Side-chain swaps in a minibinder against a Micrococcaceae protein tyrosine phosphatase

Target, the phosphatase or possibly one domain of it: MTLVAVVCTGNICRSPMAEYMIRAAAEEAGLFNVFVTSAGTTGWELGNPIDSRASEILQSLGHDASEHTARQFELHEFSNVDLVLAMEDEHYAHLRHLAPTAHDRAKVRMFRAFDPKVAHRGIEDQGIYDPWYGEESDFEAVRDLIAASIPGIIDYLRELEEAPSGKPSPPGEDKDQY

Starting binder, a 75-residue minibinder: DEEEEEKEIVKEILERIKEVEEEIKKGKTSPEELLKKVAEIVVILFSSNLSEENFLNLLFRLLYLFKNIKRKRNQ

The site on the target comprised R14, R53 and E90 in helices, and T9, T42, W44, D51, D130, W132 and Y133 in loops. Every structure and every effect on binding described here came from computation, not experiment.

The starting binder met the target with two helices. On helix 1, E21 and K25 lay against target W132 and I24 against target Y133, with K25 close to the like charge of target R53. On helix 3, F60 and R61 rested on target W44, while L65 and N68 rested on target Y133. Binder Y64 hydrogen-bonded to target T9, R14 and D130 and also touched W44, E90 and Y133. Binder K67 and R71 formed salt bridges with target E90 and E88, respectively, and binder K72 hydrogen-bonded to the backbone of target Y133. This binder served as the current lead until a design surpassed it.

The first design was R61Q+Y64N+K67N, and its predicted grip on the target was far looser than before. No reliable bound structure emerged, so only the old contacts could be read. Three helix 3 residues had become neutral amides. Asparagine is much too short to span the target residues that binder Y64 had reached, and it cannot replace the charge that binder K67 offered target E90. Either loss, or the change beside target W44, could have contributed. The starting binder remained the current lead.

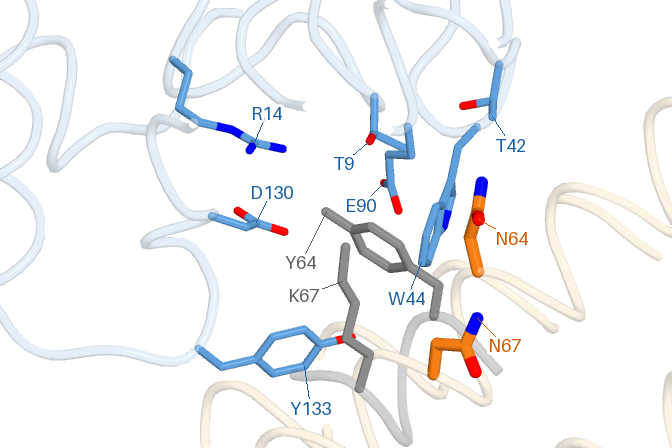
Binder swaps Y64N and K67N near target T9, R14, W44, E90, D130 and Y133, with old side chains in gray, new ones in orange and target residues in blue. Here and below, any dashes link polar atoms that lie close in one sampled model; the text follows the consensus of the predictions, so the two can differ.

Next came E21K+F60L+K67F. Predicted affinity for the target worsened sharply, and again the binder could not be placed with confidence. The swaps reversed a charge beside target W132, removed an aromatic ring from target W44 and put a hydrophobic ring where a lysine had paired with target E90. A lysine at binder position 21 may also have added unwelcome positive charge on the helix facing target R53. The effects could not be separated, and all three swaps were dropped.

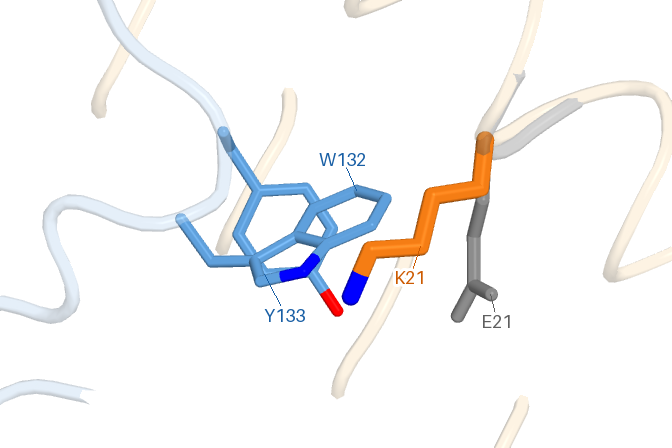
Binder swap E21K near target W132 and Y133, with the variant laid onto the earlier design's pose.

With K25R, on helix 1, modelled binding improved. The arginine still lay against target W132 and still sat near target R53, but it now made a salt bridge with target D51. Binder I24 also gained contact with W132. Arginine reaches farther than lysine and spreads its charge over a flat group with several hydrogen-bond donors, which probably let it engage the aspartate while staying on the tryptophan. This design became the current lead.

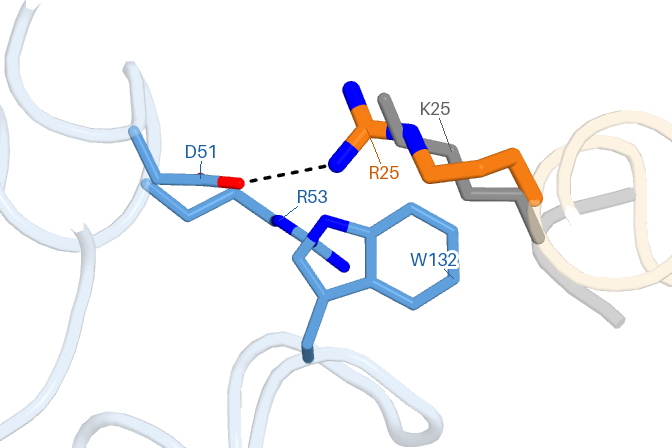
Binder swap K25R with target D51, R53 and W132.

For R25E+L65V+K72W, computed affinity fell far below that of the current lead, with no dependable pose to inspect. Glutamate put a negative charge where binder R25 had paired with target D51. On helix 3, valine shortened a side chain that had rested on target Y133, and tryptophan replaced the lysine that had bonded to that residue's backbone. Each was a plausible liability, and none was kept.

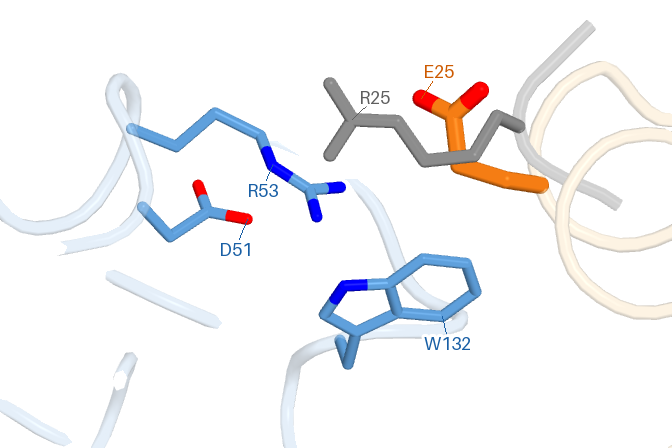
Binder swap R25E with target D51, R53 and W132.

N49D+N57D+R61H was expected to leave binding about as it was. Binder position 49, in a loop, had no lasting contact with the target as either residue. On helix 3, N57 had made no stable contact either, and D57 only grazed target W44. Binder H61 lay against W44 as the arginine had. The interface had changed little, in keeping with the outcome, and the current lead stayed in place.

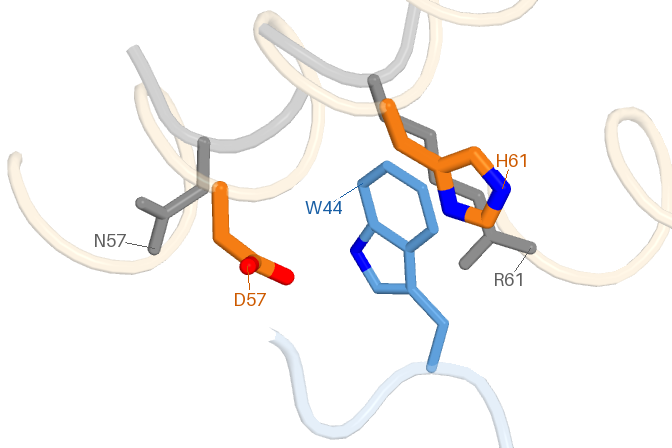
Binder swaps R61H and N57D beside target W44.

The following design carried E21Y+R25K+R71M. The predicted outcome was a large loss of affinity, and the bound structure was uncertain. Returning to lysine at binder position 25 presumably gave up the bridge to target D51. The starting binder had held a pose with that lysine, however, so the other swaps probably contributed. Tyrosine brought bulk beside target W132, and methionine removed the charge of binder R71, which in the current lead only brushed target E88, Y129 and D130. The design was set aside.

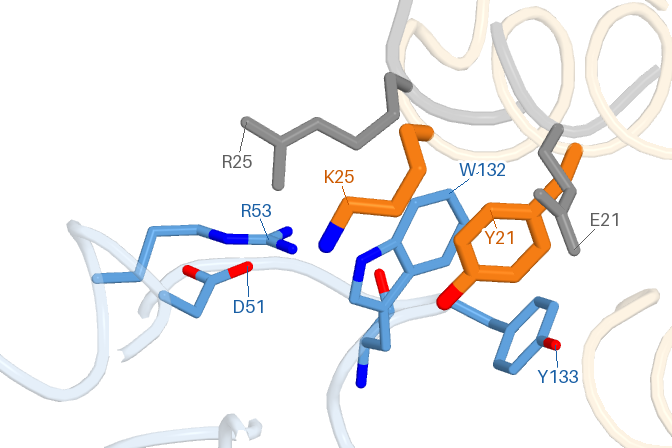
Binder swaps R25K and E21Y near target D51, R53, W132 and Y133, with the variant laid onto the earlier design's pose.

N68H+R71L+K72R, all near the end of helix 3, had a much looser predicted grip than the current lead. Binder H68 rested on target Y133 just as the asparagine had. Binder L71 lost the arginine's light contacts, and R72 only skimmed Y133, without the backbone hydrogen bond that K72 had made. On helix 1, I24 lost its contact with target W132. The missing hydrogen bond and the lower positive charge near acidic target residues were possible causes, though no swap could be singled out. The current lead was unchanged.

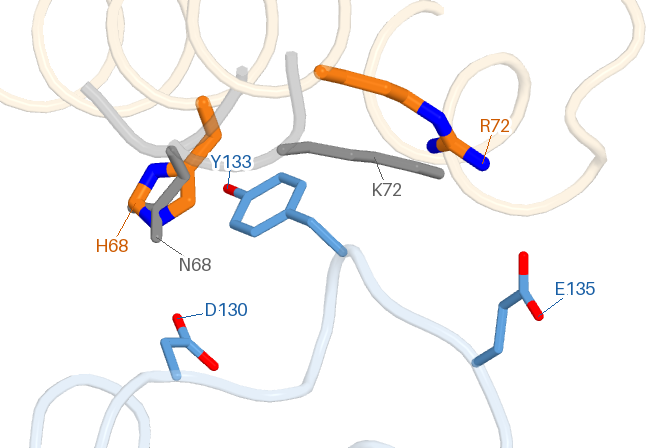
Binder swaps K72R and N68H with target D130, Y133 and E135.

I24M+L65V+K67N was tried next, and modelled affinity worsened greatly. Binder I24 had touched both target W132 and Y133, whereas M24 touched only Y133. The shorter V65 scarcely reached Y133, and N67 gave up the salt bridge with target E90 without finding another partner. Even the unchanged binder R25 lost its bridge to target D51. A poorer hydrophobic fit and the lost charge pairs probably acted together, and the swaps were discarded.

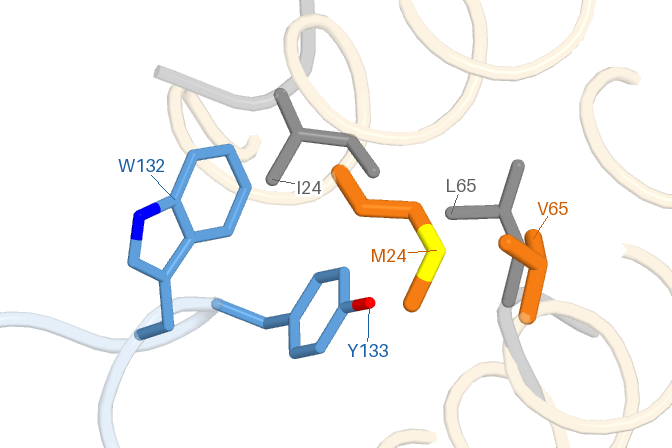
Binder swaps I24M and L65V against target W132 and Y133.

Computed binding with N57D+F60H+N68H improved. Binder D57 now accepted a hydrogen bond from target W44, where the asparagine had made no lasting contact. Binder H60 took over from phenylalanine against W44, and H68 took over from asparagine against target Y133. Histidine offers a small, polar ring, which may suit partly exposed aromatic surfaces. D57 had only grazed W44 in the earlier design containing it, so its new bond may have depended on the smaller ring one turn along the helix. The gain belonged to the three swaps together, and they joined K25R in the current lead.

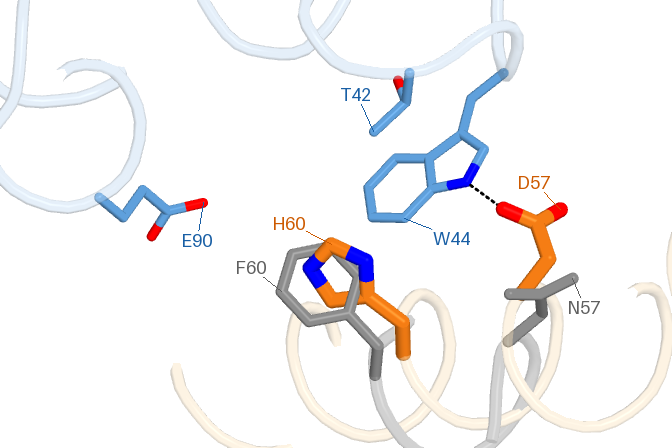
Binder swaps F60H and N57D with target T42, W44 and E90.

E21Q+R61H+L65F left predicted affinity greatly diminished against the current lead. Binder Q21 and H61 kept their predecessors' contacts with target W132 and W44, and F65 touched W132 as well as target Y133. The binder shifted, however. Its L14 met target W44, its K18 paired with target E45 and its E22 met target W132, while I24 left Y133 and R25 lost its bridge to target D51. The new contacts apparently did not make up for the old ones, and the design was not carried forward.

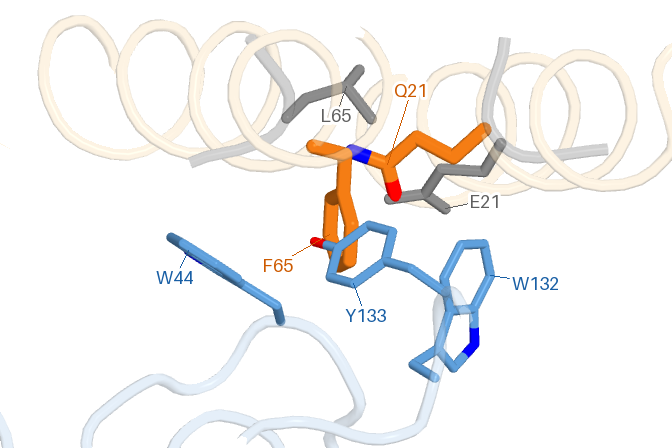
Binder swaps E21Q and L65F with target W44, W132 and Y133.

R61H alone was expected to leave binding essentially unchanged. Histidine lay against target W44 as arginine had, although it is shorter and mostly uncharged. This suggested that a full positive charge was not required at binder position 61, and that this swap was unlikely to explain the preceding loss by itself. The current lead kept R61.

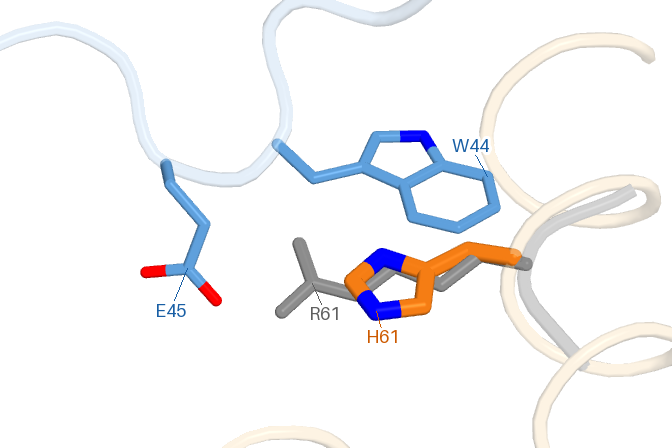
Binder swap R61H with target W44 and E45.

For L65F alone, the prediction was a large loss of affinity. Leucine had sat against target Y133, but the bigger phenylalanine made only glancing contact. As in the triple swap, binder L14 and K18 picked up target W44 and E45, while binder I24 and R25 lost target Y133 and D51. Binder E21 also gained a hydrogen bond to Y133. The rigid ring seemed not to fit the leucine's space, unsettling helix 1 on the target, and this swap could have accounted for much of the triple's loss. L65 was retained.

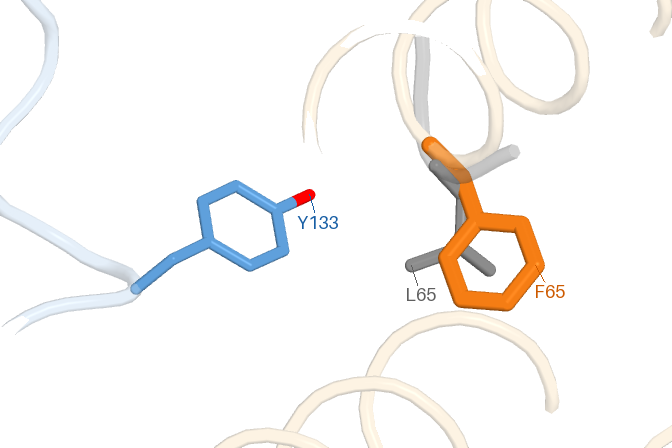
Binder swap L65F beside target Y133.

The R61K variant's modelled grip was looser than that of the current lead. Lysine kept both the positive charge and the contact with target W44, so the contacts alone did not explain the loss. One reading was that arginine and histidine both end in flat groups that can lie on a tryptophan ring, whereas lysine does not. The arginine stayed.

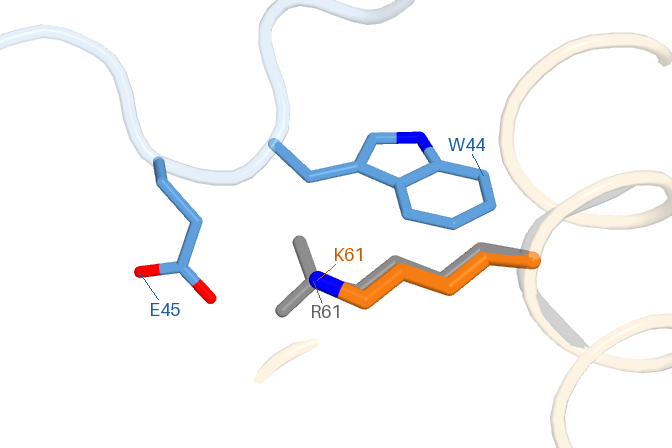
Binder swap R61K with target W44 and E45.

R25E was then tried by itself, and predicted affinity worsened. Glutamate still lay against target W132 and removed the like-charge pairing with target R53, but it formed no bridge to R53 and lost the one to target D51. Together with the earlier gain from K25R, this suggested that reaching D51 mattered more than avoiding R53. Binder R25 was kept.

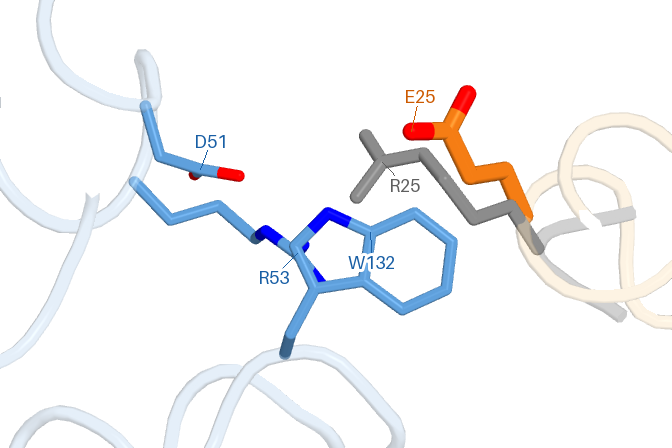
Binder swap R25E with target D51, R53 and W132.

With H60F+H68N+R73L, computed binding worsened. The first two swaps restored starting residues while leaving binder D57 in place. Binder F60 had only slight contact with target W44, N68 still rested on target Y133, and position 73 had no stable contact before or after. Binder Y64 gained a hydrogen bond to target R14 and contact with D130, and binder K67 gained a salt bridge with target E88, evidently without offsetting the loss. The result pointed to some benefit from one or both histidines, although R73L clouded the comparison. The current lead stood.

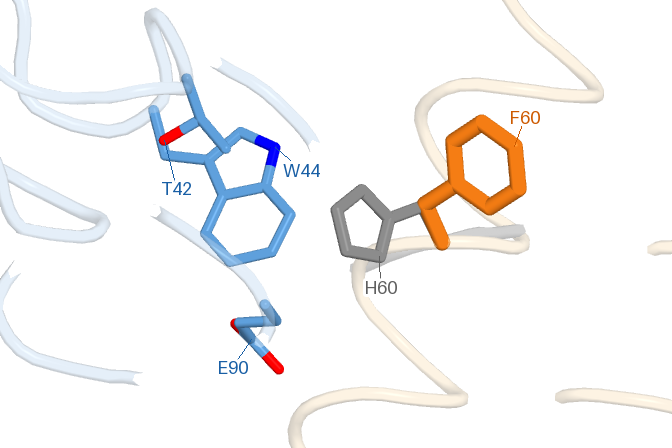
Binder swap H60F with target T42, W44 and E90.

The best design overall was the starting binder with K25R+N57D+F60H+N68H. It had a confidently modelled interface and was predicted to bind far better than the start.

Final binder: DEEEEEKEIVKEILERIKEVEEEIRKGKTSPEELLKKVAEIVVILFSSNLSEENFLDLLHRLLYLFKHIKRKRNQ

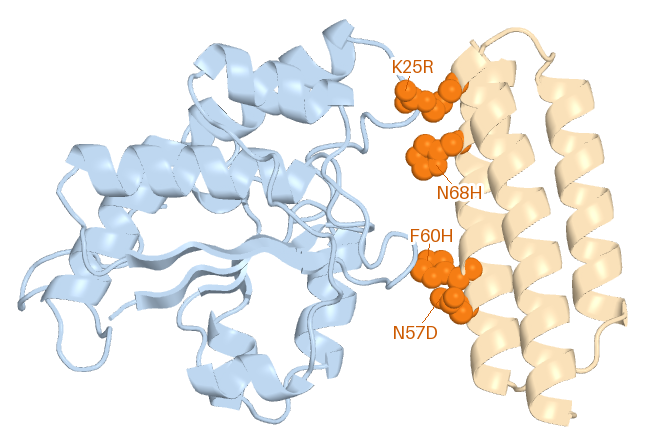
The whole final complex, with the target in pale blue, the binder in pale orange and the side chains that differ from the start as orange spheres.

The predictions favored a binder that covered the target's aromatic W44, W132 and Y133 with closely fitting side chains and paired with the acidic residues around them. On helix 1, they favored arginine at binder position 25, bridging to target D51 over W132, with I24 touching both W132 and Y133. At target W44, they favored a flat group at binder position 61, either arginine or histidine. The combination of a hydrogen-bond acceptor at binder position 57 and histidines at 60 and 68 was also preferred, the last lying against target Y133. Binder position 65 appeared to need a medium hydrophobic side chain such as leucine, since phenylalanine disturbed the interface and valine, tried only in combination, fell short of Y133 where it could be seen.

The favored interface also kept binder E21 on target W132, Y64 lying among target T9, W44 and Y133 and bonded to D130, K67 paired with target E90, and K72 bonded to the backbone of target Y133. Every design that altered one of these had much weaker predicted binding, though none altered one alone. The clearest things to avoid were phenylalanine at binder position 65, lysine at 61 and a negative charge at 25. New contacts at the edge of the site did not improve predicted binding when they came at the cost of the hold on target D51 and Y133.